# Side-chain changes in a minibinder against Burkholderia shikimate kinase

The target is shikimate kinase from Burkholderia, an enzyme of the pathway that leads to the aromatic amino acids. The site considered here is a stretch of helices and loops in which hydrophobic side chains lie beside arginines. The binder is a helical miniprotein of 63 residues. All structures and binding effects described here are computed, not measured.

Target sequence: MTAARHPRIALIGMPGAGKTTIGAALAAALDRPFADSDREMEQRFGAPLAMLFPLPTFRAREAGVIDALSQRDTLILATGGGAVLRDDTRARLKARCHVIYLVSDIDALYRRTGRDPARPLLDVPDPRAMLAELQRTRDPLYRACAHCLLDTRDASIDEIVAAALAESASASA

Starting binder sequence: MSLKELLDYVIFLAKMIVESKKRLREEGGAMSPEDREVMRELIALSIKMYKKFLKKYLEKAAE

Predicted complex (target, then binder):
């Protein structure tokens, strides 16, 4: 079994793209530590993401958490959906990790995030329209940060994990 | 939200305020200035939300 060539793999993508689920499965398959920047934020401050996300300092502290996580020896890292908004976070992820962008359709994203009260971004009159606008504006940032795109549209979790495993086997530090 | 769900959320927010204030008081000296600012913001938001949801709970309980 060929081990992944790059020691750090980061997953980026919209909220609800499956970064945590796919990341955890990928980490288990590669026998690597798994971290999720949203959970790291929650553990660091003792609060659910829904209470942290609206804070004015959230993005700056998220960037600091990702800075620390992306410097570990080996890691599968799931990032918050807005992590790519900061230029320094994008540059660090791209320089230090093999970055996989999980591309999803808006219906799947809405179904997953619409059930999660920890996703306050969607507490608005038209959550689907908000999510579509966020995807449109963030997609170029994800693409600029990514080394690889995995299309999750019409794919099962197992199929996506298999594709990520194949990608990790070919990625170089 | 049901009356029970509102009460549960109010209790959650009250615990968040108490625990966050305690953590800032006891661990704040070991925190970076940036982390302390997040904790202060969290406390402020928690108090704001606590007041909002307590009012909702009391109004619904009176129906």
């Amino acid at each position: 079994m060929t081990a992944a060539r790059h020691p750090r793999i980061a997953l980026i993508g919209m909220p609800g793209a499956g970064k945590t689920t796919i990341g955890a499965a990928l980490a288990a398959a590669l026998d690597r530590p798994f971290a999720d920047s949203d959970r790291e934020m929650e553990q660091r401050f003792g609060a659910p993401l829904a209470m942290l996300f609206p804070l004015p300092t959230f993005r700056a502290r998220e960037a600091g958490v990702i800075d620390a996580l992306s410097q570990r020896d080996t890691l599968i890292l799931a990032t918050g959906g807005g992590a790519v908004l900061r230029d320094d976070t994008r540059a660090r992820l791209k320089a230090r990790c093999h970055v996989i962008y999980l591309v999803s359709d808006i219906d799947a994203l809405y179904r997953r995030t619409g059930r999660d009260p920890a996703r306050p971004l969607l507490d608005v009159p038209d959550p689907r329209a908000m999510l579509a606008e966020l995807q449109r504006t963030r997609d170029p940032l994800y693409r600029a940060c990514a080394h690889c795109l995995l299309d999750t549209r019409d794919a099962s979790i197992d199929e996506i994990v298999a594709a990520a495993l194949a990608e990790s086997a070919s990625a170089s530090a | 939200m049901s009356l029970k769900e509102l009460l549960d959320y109010v209790i959650f927010l009250a615990k968040m305020i108490v625990e966050s204030k305690k953590r800032l008081r006891e661990e704040g000296g070991a925190m970076s200035p940036e982390d302390r600012e997040v904790m202060r913001e969290l406390i402020a938001l928690s108090i704001k939300m606590y007041k909002k949801f307590l009012k909702k709970y009391l109004e619904k309980a009176a129906e």

In the starting model, the binder's first helix sets Phe12, Leu13 and Met16 against target Pro48, Met51 and Ala47, respectively, while its second helix runs from target Arg44 and Arg61 towards Met51 and Pro54. Each variant is built on, and compared with, the best design so far, called the template.

## 1. Asp35Pro

If Asp35Pro were made, binding would probably be severely compromised. Asp35, on the binder's second helix, forms salt bridges with target Arg44 and Arg61 and rests against target Phe45. Proline removes the charge and may distort the helix, and the variant cannot be placed reliably on the target.

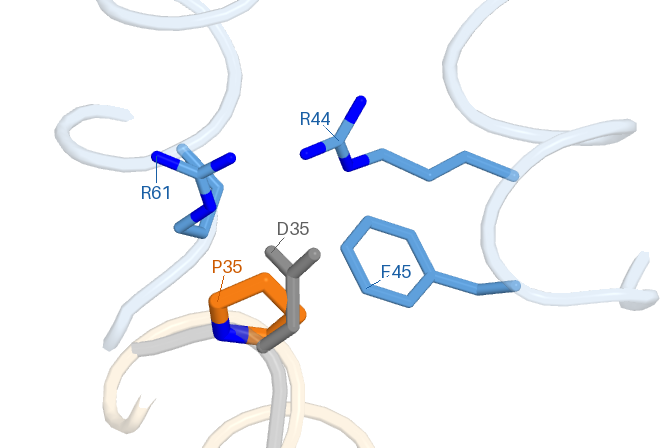
Asp35Pro is overlaid on the template's pose, with the old side chain in gray, the new one in orange and target Arg44, Phe45 and Arg61 in blue. Each close-up shows one of several predicted models, with close polar atoms joined by dashes; the text follows the consensus of the predictions, so the two can differ.

## 2. Glu41Ser

With Glu41Ser, predicted affinity goes down. Binder Glu41 reaches from the second helix across target loop residues Leu55, Pro56 and Thr57, hydrogen bonding to the backbone and side chain of Thr57. Serine only grazes Leu55 and appears too short to make those bonds.

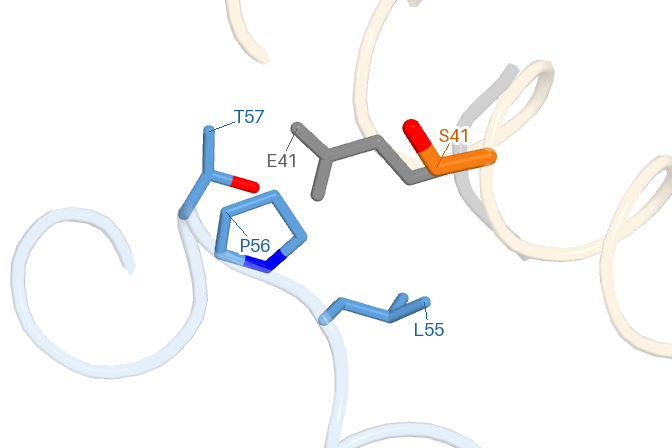
Glu41Ser is shown beside target Leu55, Pro56 and Thr57.

## 3. Ser46Tyr

Ser46Tyr makes for a worse predicted binder. Ser46, on the second helix, hardly meets target Met51, whereas tyrosine presses against it. However, binder Phe12, Leu13 and Met16 lose their contacts with target Pro48, Met51 and Ala47, suggesting that the ring pushes the first helix away.

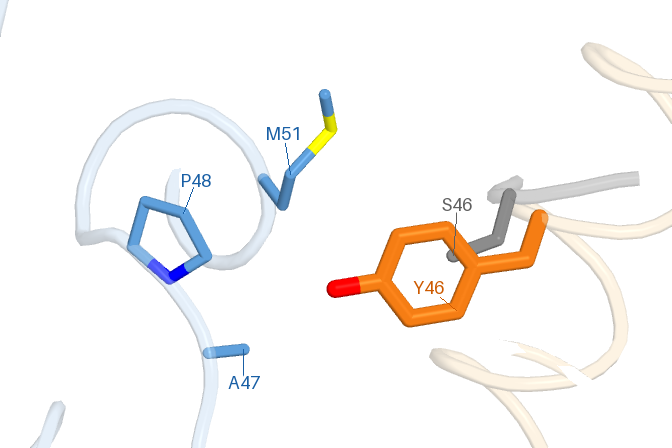
Ser46Tyr is shown with target Ala47, Pro48 and Met51.

## 4. Arg23Tyr

Arg23Tyr is expected to leave the binder holding the target far less tightly. Arg23, on the first helix, hydrogen bonds to the backbone of target Arg44 and Phe45 and leans on Phe45. The variant has no dependable bound arrangement, perhaps because a rigid phenol cannot reproduce arginine's flexible reach and hydrogen-bond donors.

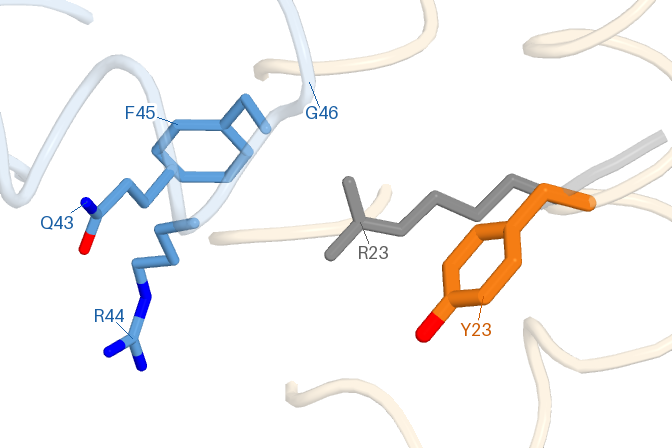
Arg23Tyr is overlaid on the template's pose near target Gln43, Arg44, Phe45 and Gly46.

## 5. Ser46Pro

Computed affinity following Ser46Pro turns out much lower. Serine's marginal contact with target Met51 seems too little to explain the loss, yet the binder's placement becomes uncertain. Proline lacks the amide hydrogen that a helix relies on, so disruption of the second helix is the likelier cause.

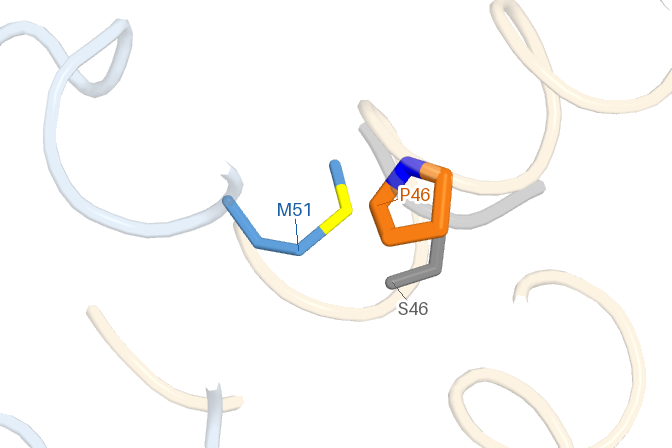
Ser46Pro is shown next to target Met51.

## 6. Asp35Leu

Were Asp35Leu introduced, binding would be expected to suffer greatly. Leucine suits a helix but cannot replace aspartate's salt bridges to target Arg44 and Arg61, and no trustworthy complex emerges. Helix distortion alone is therefore unlikely to explain this position's sensitivity.

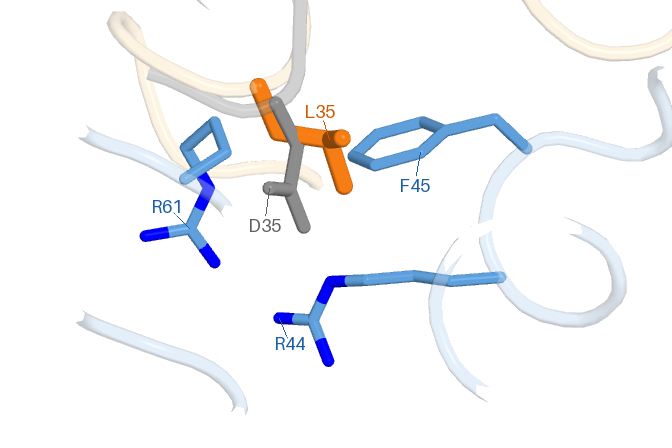
Asp35Leu is superposed on the template's pose with target Arg44, Phe45 and Arg61.

## 7. Asp35Asn

For Asp35Asn, modelled affinity is sharply down. Asparagine keeps nearly the size and shape of aspartate and can still hydrogen bond, yet the binder finds no secure position. This close comparison points to the negative charge as what target Arg44 and Arg61 require.

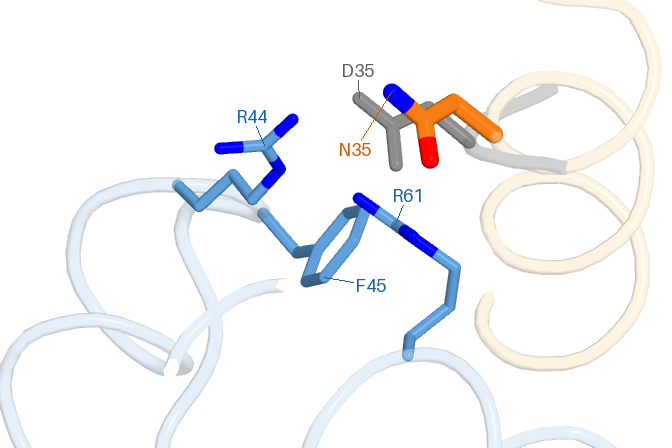
Asp35Asn is laid onto the template's pose beside target Arg44, Phe45 and Arg61.

## 8. Glu34Tyr

Against this target, Glu34Tyr gives a poorer binder in the prediction. Glu34, on the second helix, lies against target Arg61, which tyrosine merely brushes. Although glutamate forms no salt bridge here, its charge may complement the arginine in a way that a neutral ring cannot.

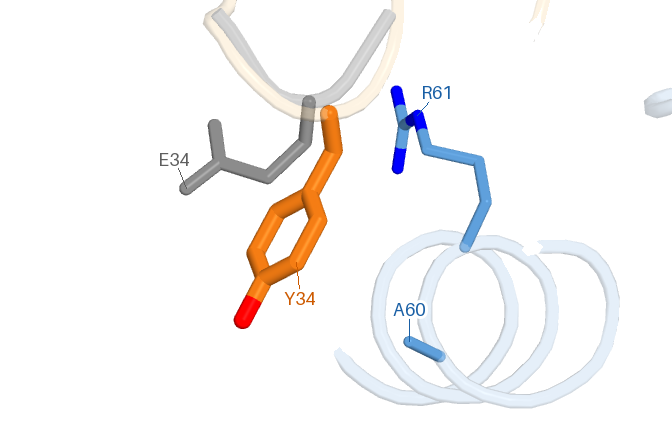
Glu34Tyr is shown with target Ala60 and Arg61.

## 9. Asp35Tyr

Asp35Tyr is predicted to leave the binder much more loosely bound. A bulky, neutral ring replaces the carboxylate that pairs with target Arg44 and Arg61, and the bound geometry is unresolved. Any aromatic contact that tyrosine might offer target Phe45 apparently cannot compensate.

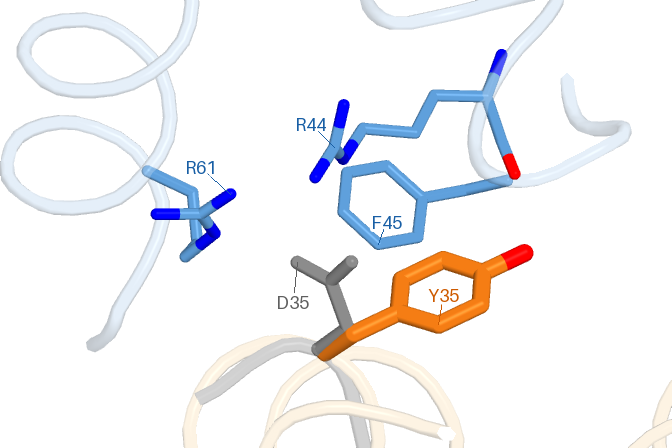
Asp35Tyr is overlaid on the template's pose with target Arg44, Phe45 and Arg61.

## 10. Glu41Leu

After Glu41Leu, predicted affinity comes out lower. Leucine could in principle cover target Leu55 and Pro56, but its side chain cannot hydrogen bond to Thr57 as glutamate's does. The model is too uncertain to define new contacts, though the serine and leucine variants together suggest that those bonds matter.

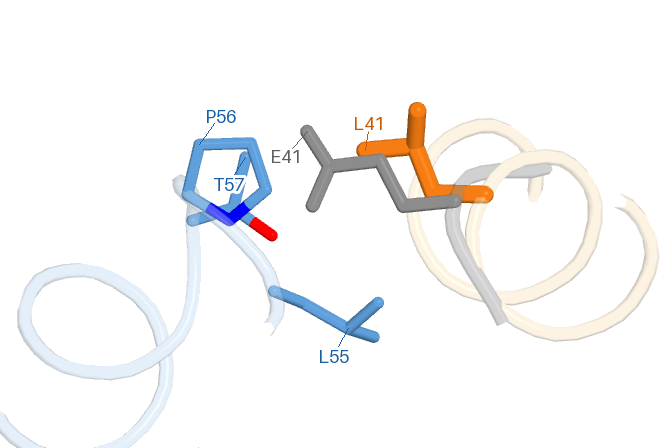
Glu41Leu is shown near target Leu55, Pro56 and Thr57.

## 11. Leu45Gln

If Leu45Gln were made, predicted binding would be essentially untouched. Binder Leu45, on the second helix, contacts target Met51, Pro54 and Leu55, while glutamine retains only Leu55. Leucine's additional contacts thus seem to contribute little, and the starting design remains the template.

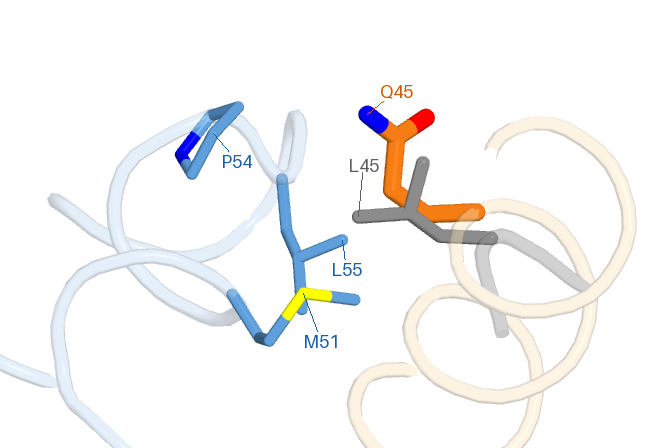
Leu45Gln is shown with target Met51, Pro54 and Leu55.

## 12. Val38Phe

With Val38Phe, computed affinity goes up substantially. Val38, on the second helix, reaches only target Phe45 and Arg61. Phenylalanine keeps these and adds target Met41, Leu52, Leu55, Thr57 and Phe58, while binder Leu42 also gains contact with Leu55. The ring appears to fill a largely hydrophobic pocket that valine leaves open. This variant becomes the template.

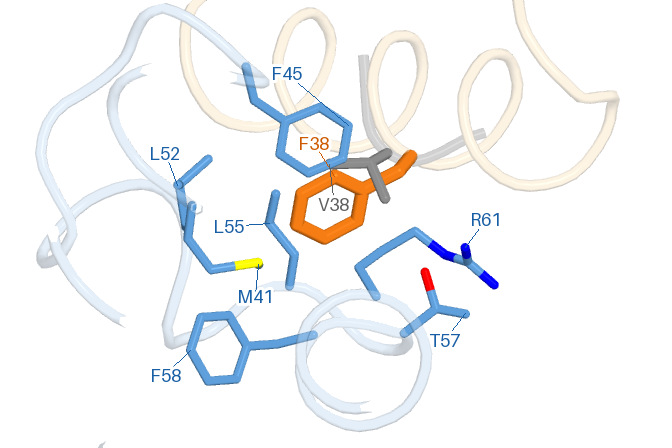
Val38Phe is shown among target Met41, Phe45, Leu52, Leu55, Thr57, Phe58 and Arg61.

## 13. Asp35Trp

Asp35Trp makes for a far worse modelled binder. The large indole cannot form aspartate's salt bridges with target Arg44 and Arg61, and no convincing binding mode results. Even with Phe38 present, the binder seems to depend on this charge.

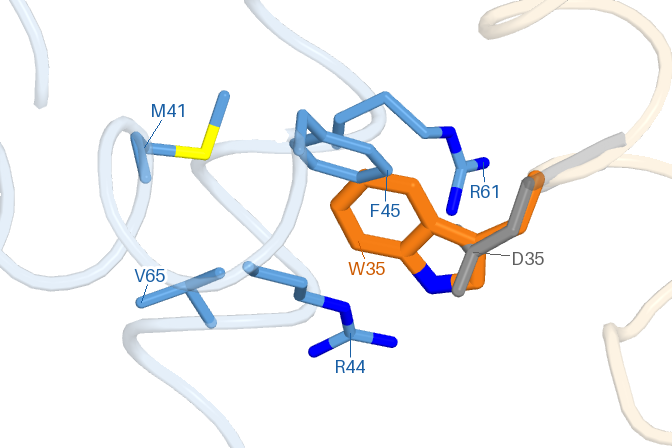
Asp35Trp is superposed on the template's pose with target Met41, Arg44, Phe45, Arg61 and Val65.

## 14. Phe38Met

Phe38Met is expected to loosen the binder's hold on the target. Methionine reaches the same target residues as phenylalanine except Thr57, so the contacts explain the decline only in part. A slender, flexible chain probably fills the pocket less completely than a rigid ring.

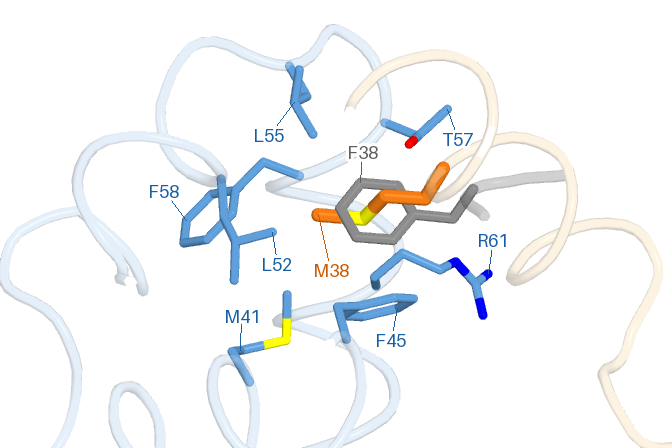
Phe38Met is shown with target Met41, Phe45, Leu52, Leu55, Thr57, Phe58 and Arg61.

## 15. Leu42Trp

Predicted affinity following Leu42Trp proves far lower. Leu42, on the second helix, sits against target Ala47, Met51, Leu52 and Leu55, and tryptophan keeps all but Leu55. In addition, binder Leu13 parts from target Met51, binder Phe38 parts from target Met41, and binder Arg23 loses its hydrogen bond to the backbone of target Arg44. Such scattered losses suggest that the indole wedges the surfaces apart.

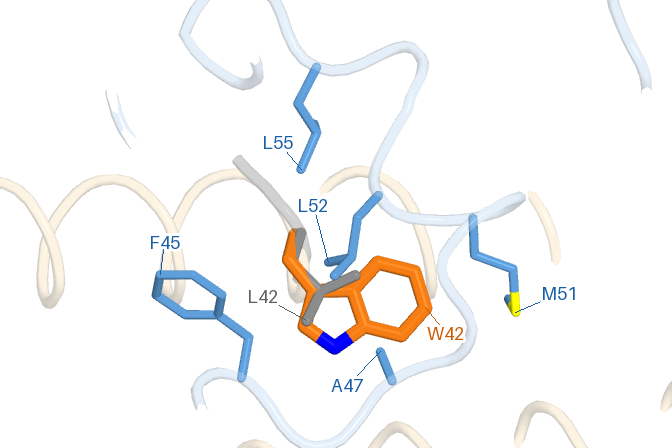
Leu42Trp is shown among target Phe45, Ala47, Met51, Leu52 and Leu55.

## 16. Ser46Phe

Were Ser46Phe made, binding would be expected to weaken. Where serine only skims target Met51, phenylalanine engages both Met51 and Ala47, and binder Tyr9 also reaches Met51. In exchange, binder Phe12, Leu13 and Phe38 lose target Pro48, Met51 and Met41, respectively. As with tyrosine, a ring here seems to gain local contact by unsettling the wider fit.

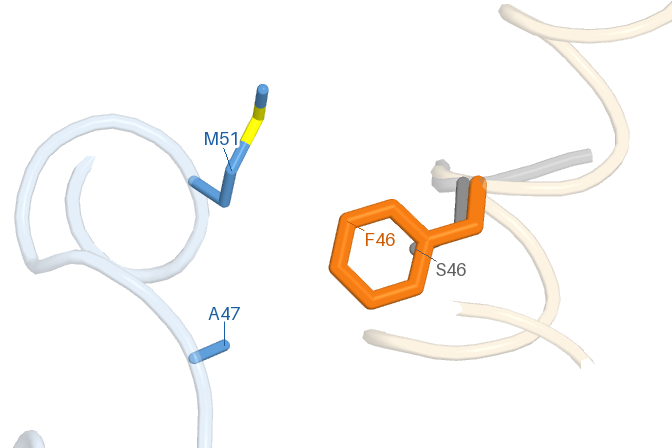
Ser46Phe is shown beside target Ala47 and Met51.

## 17. Leu45Phe

For Leu45Phe, predicted affinity is up. In the current template, binder Leu45 touches target Met51 and Leu55, and phenylalanine extends this to Pro54. Since glutamine gives up Met51 and Pro54 at little cost, contact alone does not explain the gain; a broad ring may cover this nonpolar patch better than either smaller side chain. The change joins Val38Phe in the template.

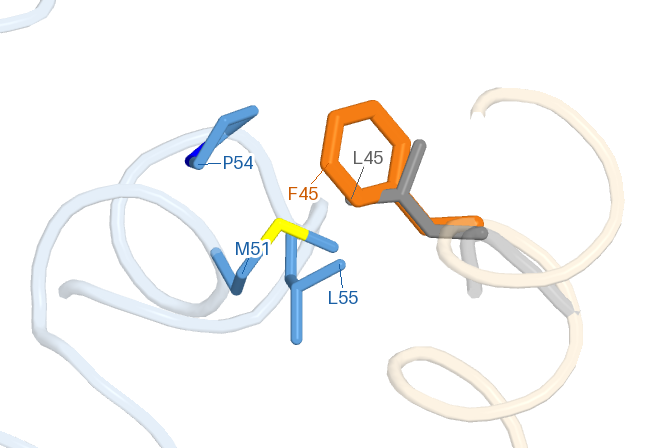
Leu45Phe is shown against target Met51, Pro54 and Leu55.

## 18. Phe38Val

Phe38Val yields a worse predicted binder. Restoring valine shrinks this position's contacts to target Phe45 and Arg61. Binder Glu34 and Leu42 also lose target Arg61 and Leu55, respectively, although binder Arg23 gains a hydrogen bond to the backbone of target Phe45. The ring at binder position 45 apparently cannot substitute for a filled pocket, and Phe38 is retained.

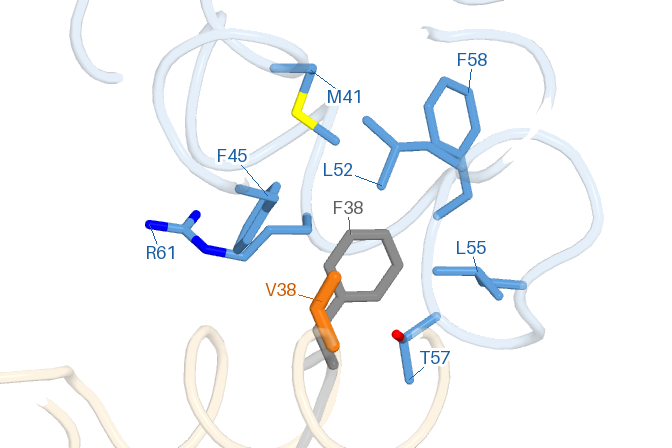
Phe38Val is shown with target Met41, Phe45, Leu52, Leu55, Thr57, Phe58 and Arg61.

## The resulting design and the preferences of the site

The best design of the series carries Val38Phe/Leu45Phe. It is predicted to bind far better than the starting design, and its interface is modelled with confidence.

Final binder sequence: MSLKELLDYVIFLAKMIVESKKRLREEGGAMSPEDREFMRELIAFSIKMYKKFLKKYLEKAAE

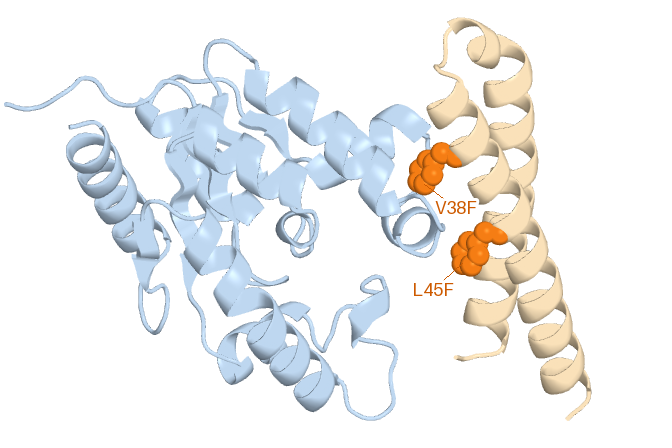
The final complex is shown with the target in pale blue, the binder in pale orange and the side chains changed by Val38Phe/Leu45Phe as orange spheres.

The predictions favor a second helix that presents hydrophobic side chains of well-matched size. Phenylalanine at binder position 38 serves the pocket around target Met41, Leu52 and Phe58 better than methionine or valine. Phenylalanine is also preferred at binder position 45, over target Met51, Pro54 and Leu55, while position 42 does much better with leucine than with tryptophan.

Around this core, the predictions favor specific polar residues on the binder: Asp35 for target Arg44 and Arg61, Glu41 for target Thr57, and Glu34 beside target Arg61. Arginine is strongly preferred to tyrosine at binder position 23, although in the final model it rests on target Phe45 without its earlier hydrogen bonds. The changes to avoid are removal of the charge at position 35, proline within the second helix, and aromatic bulk at positions 42 and 46, where leucine and serine appear to let the first helix stay seated on the target.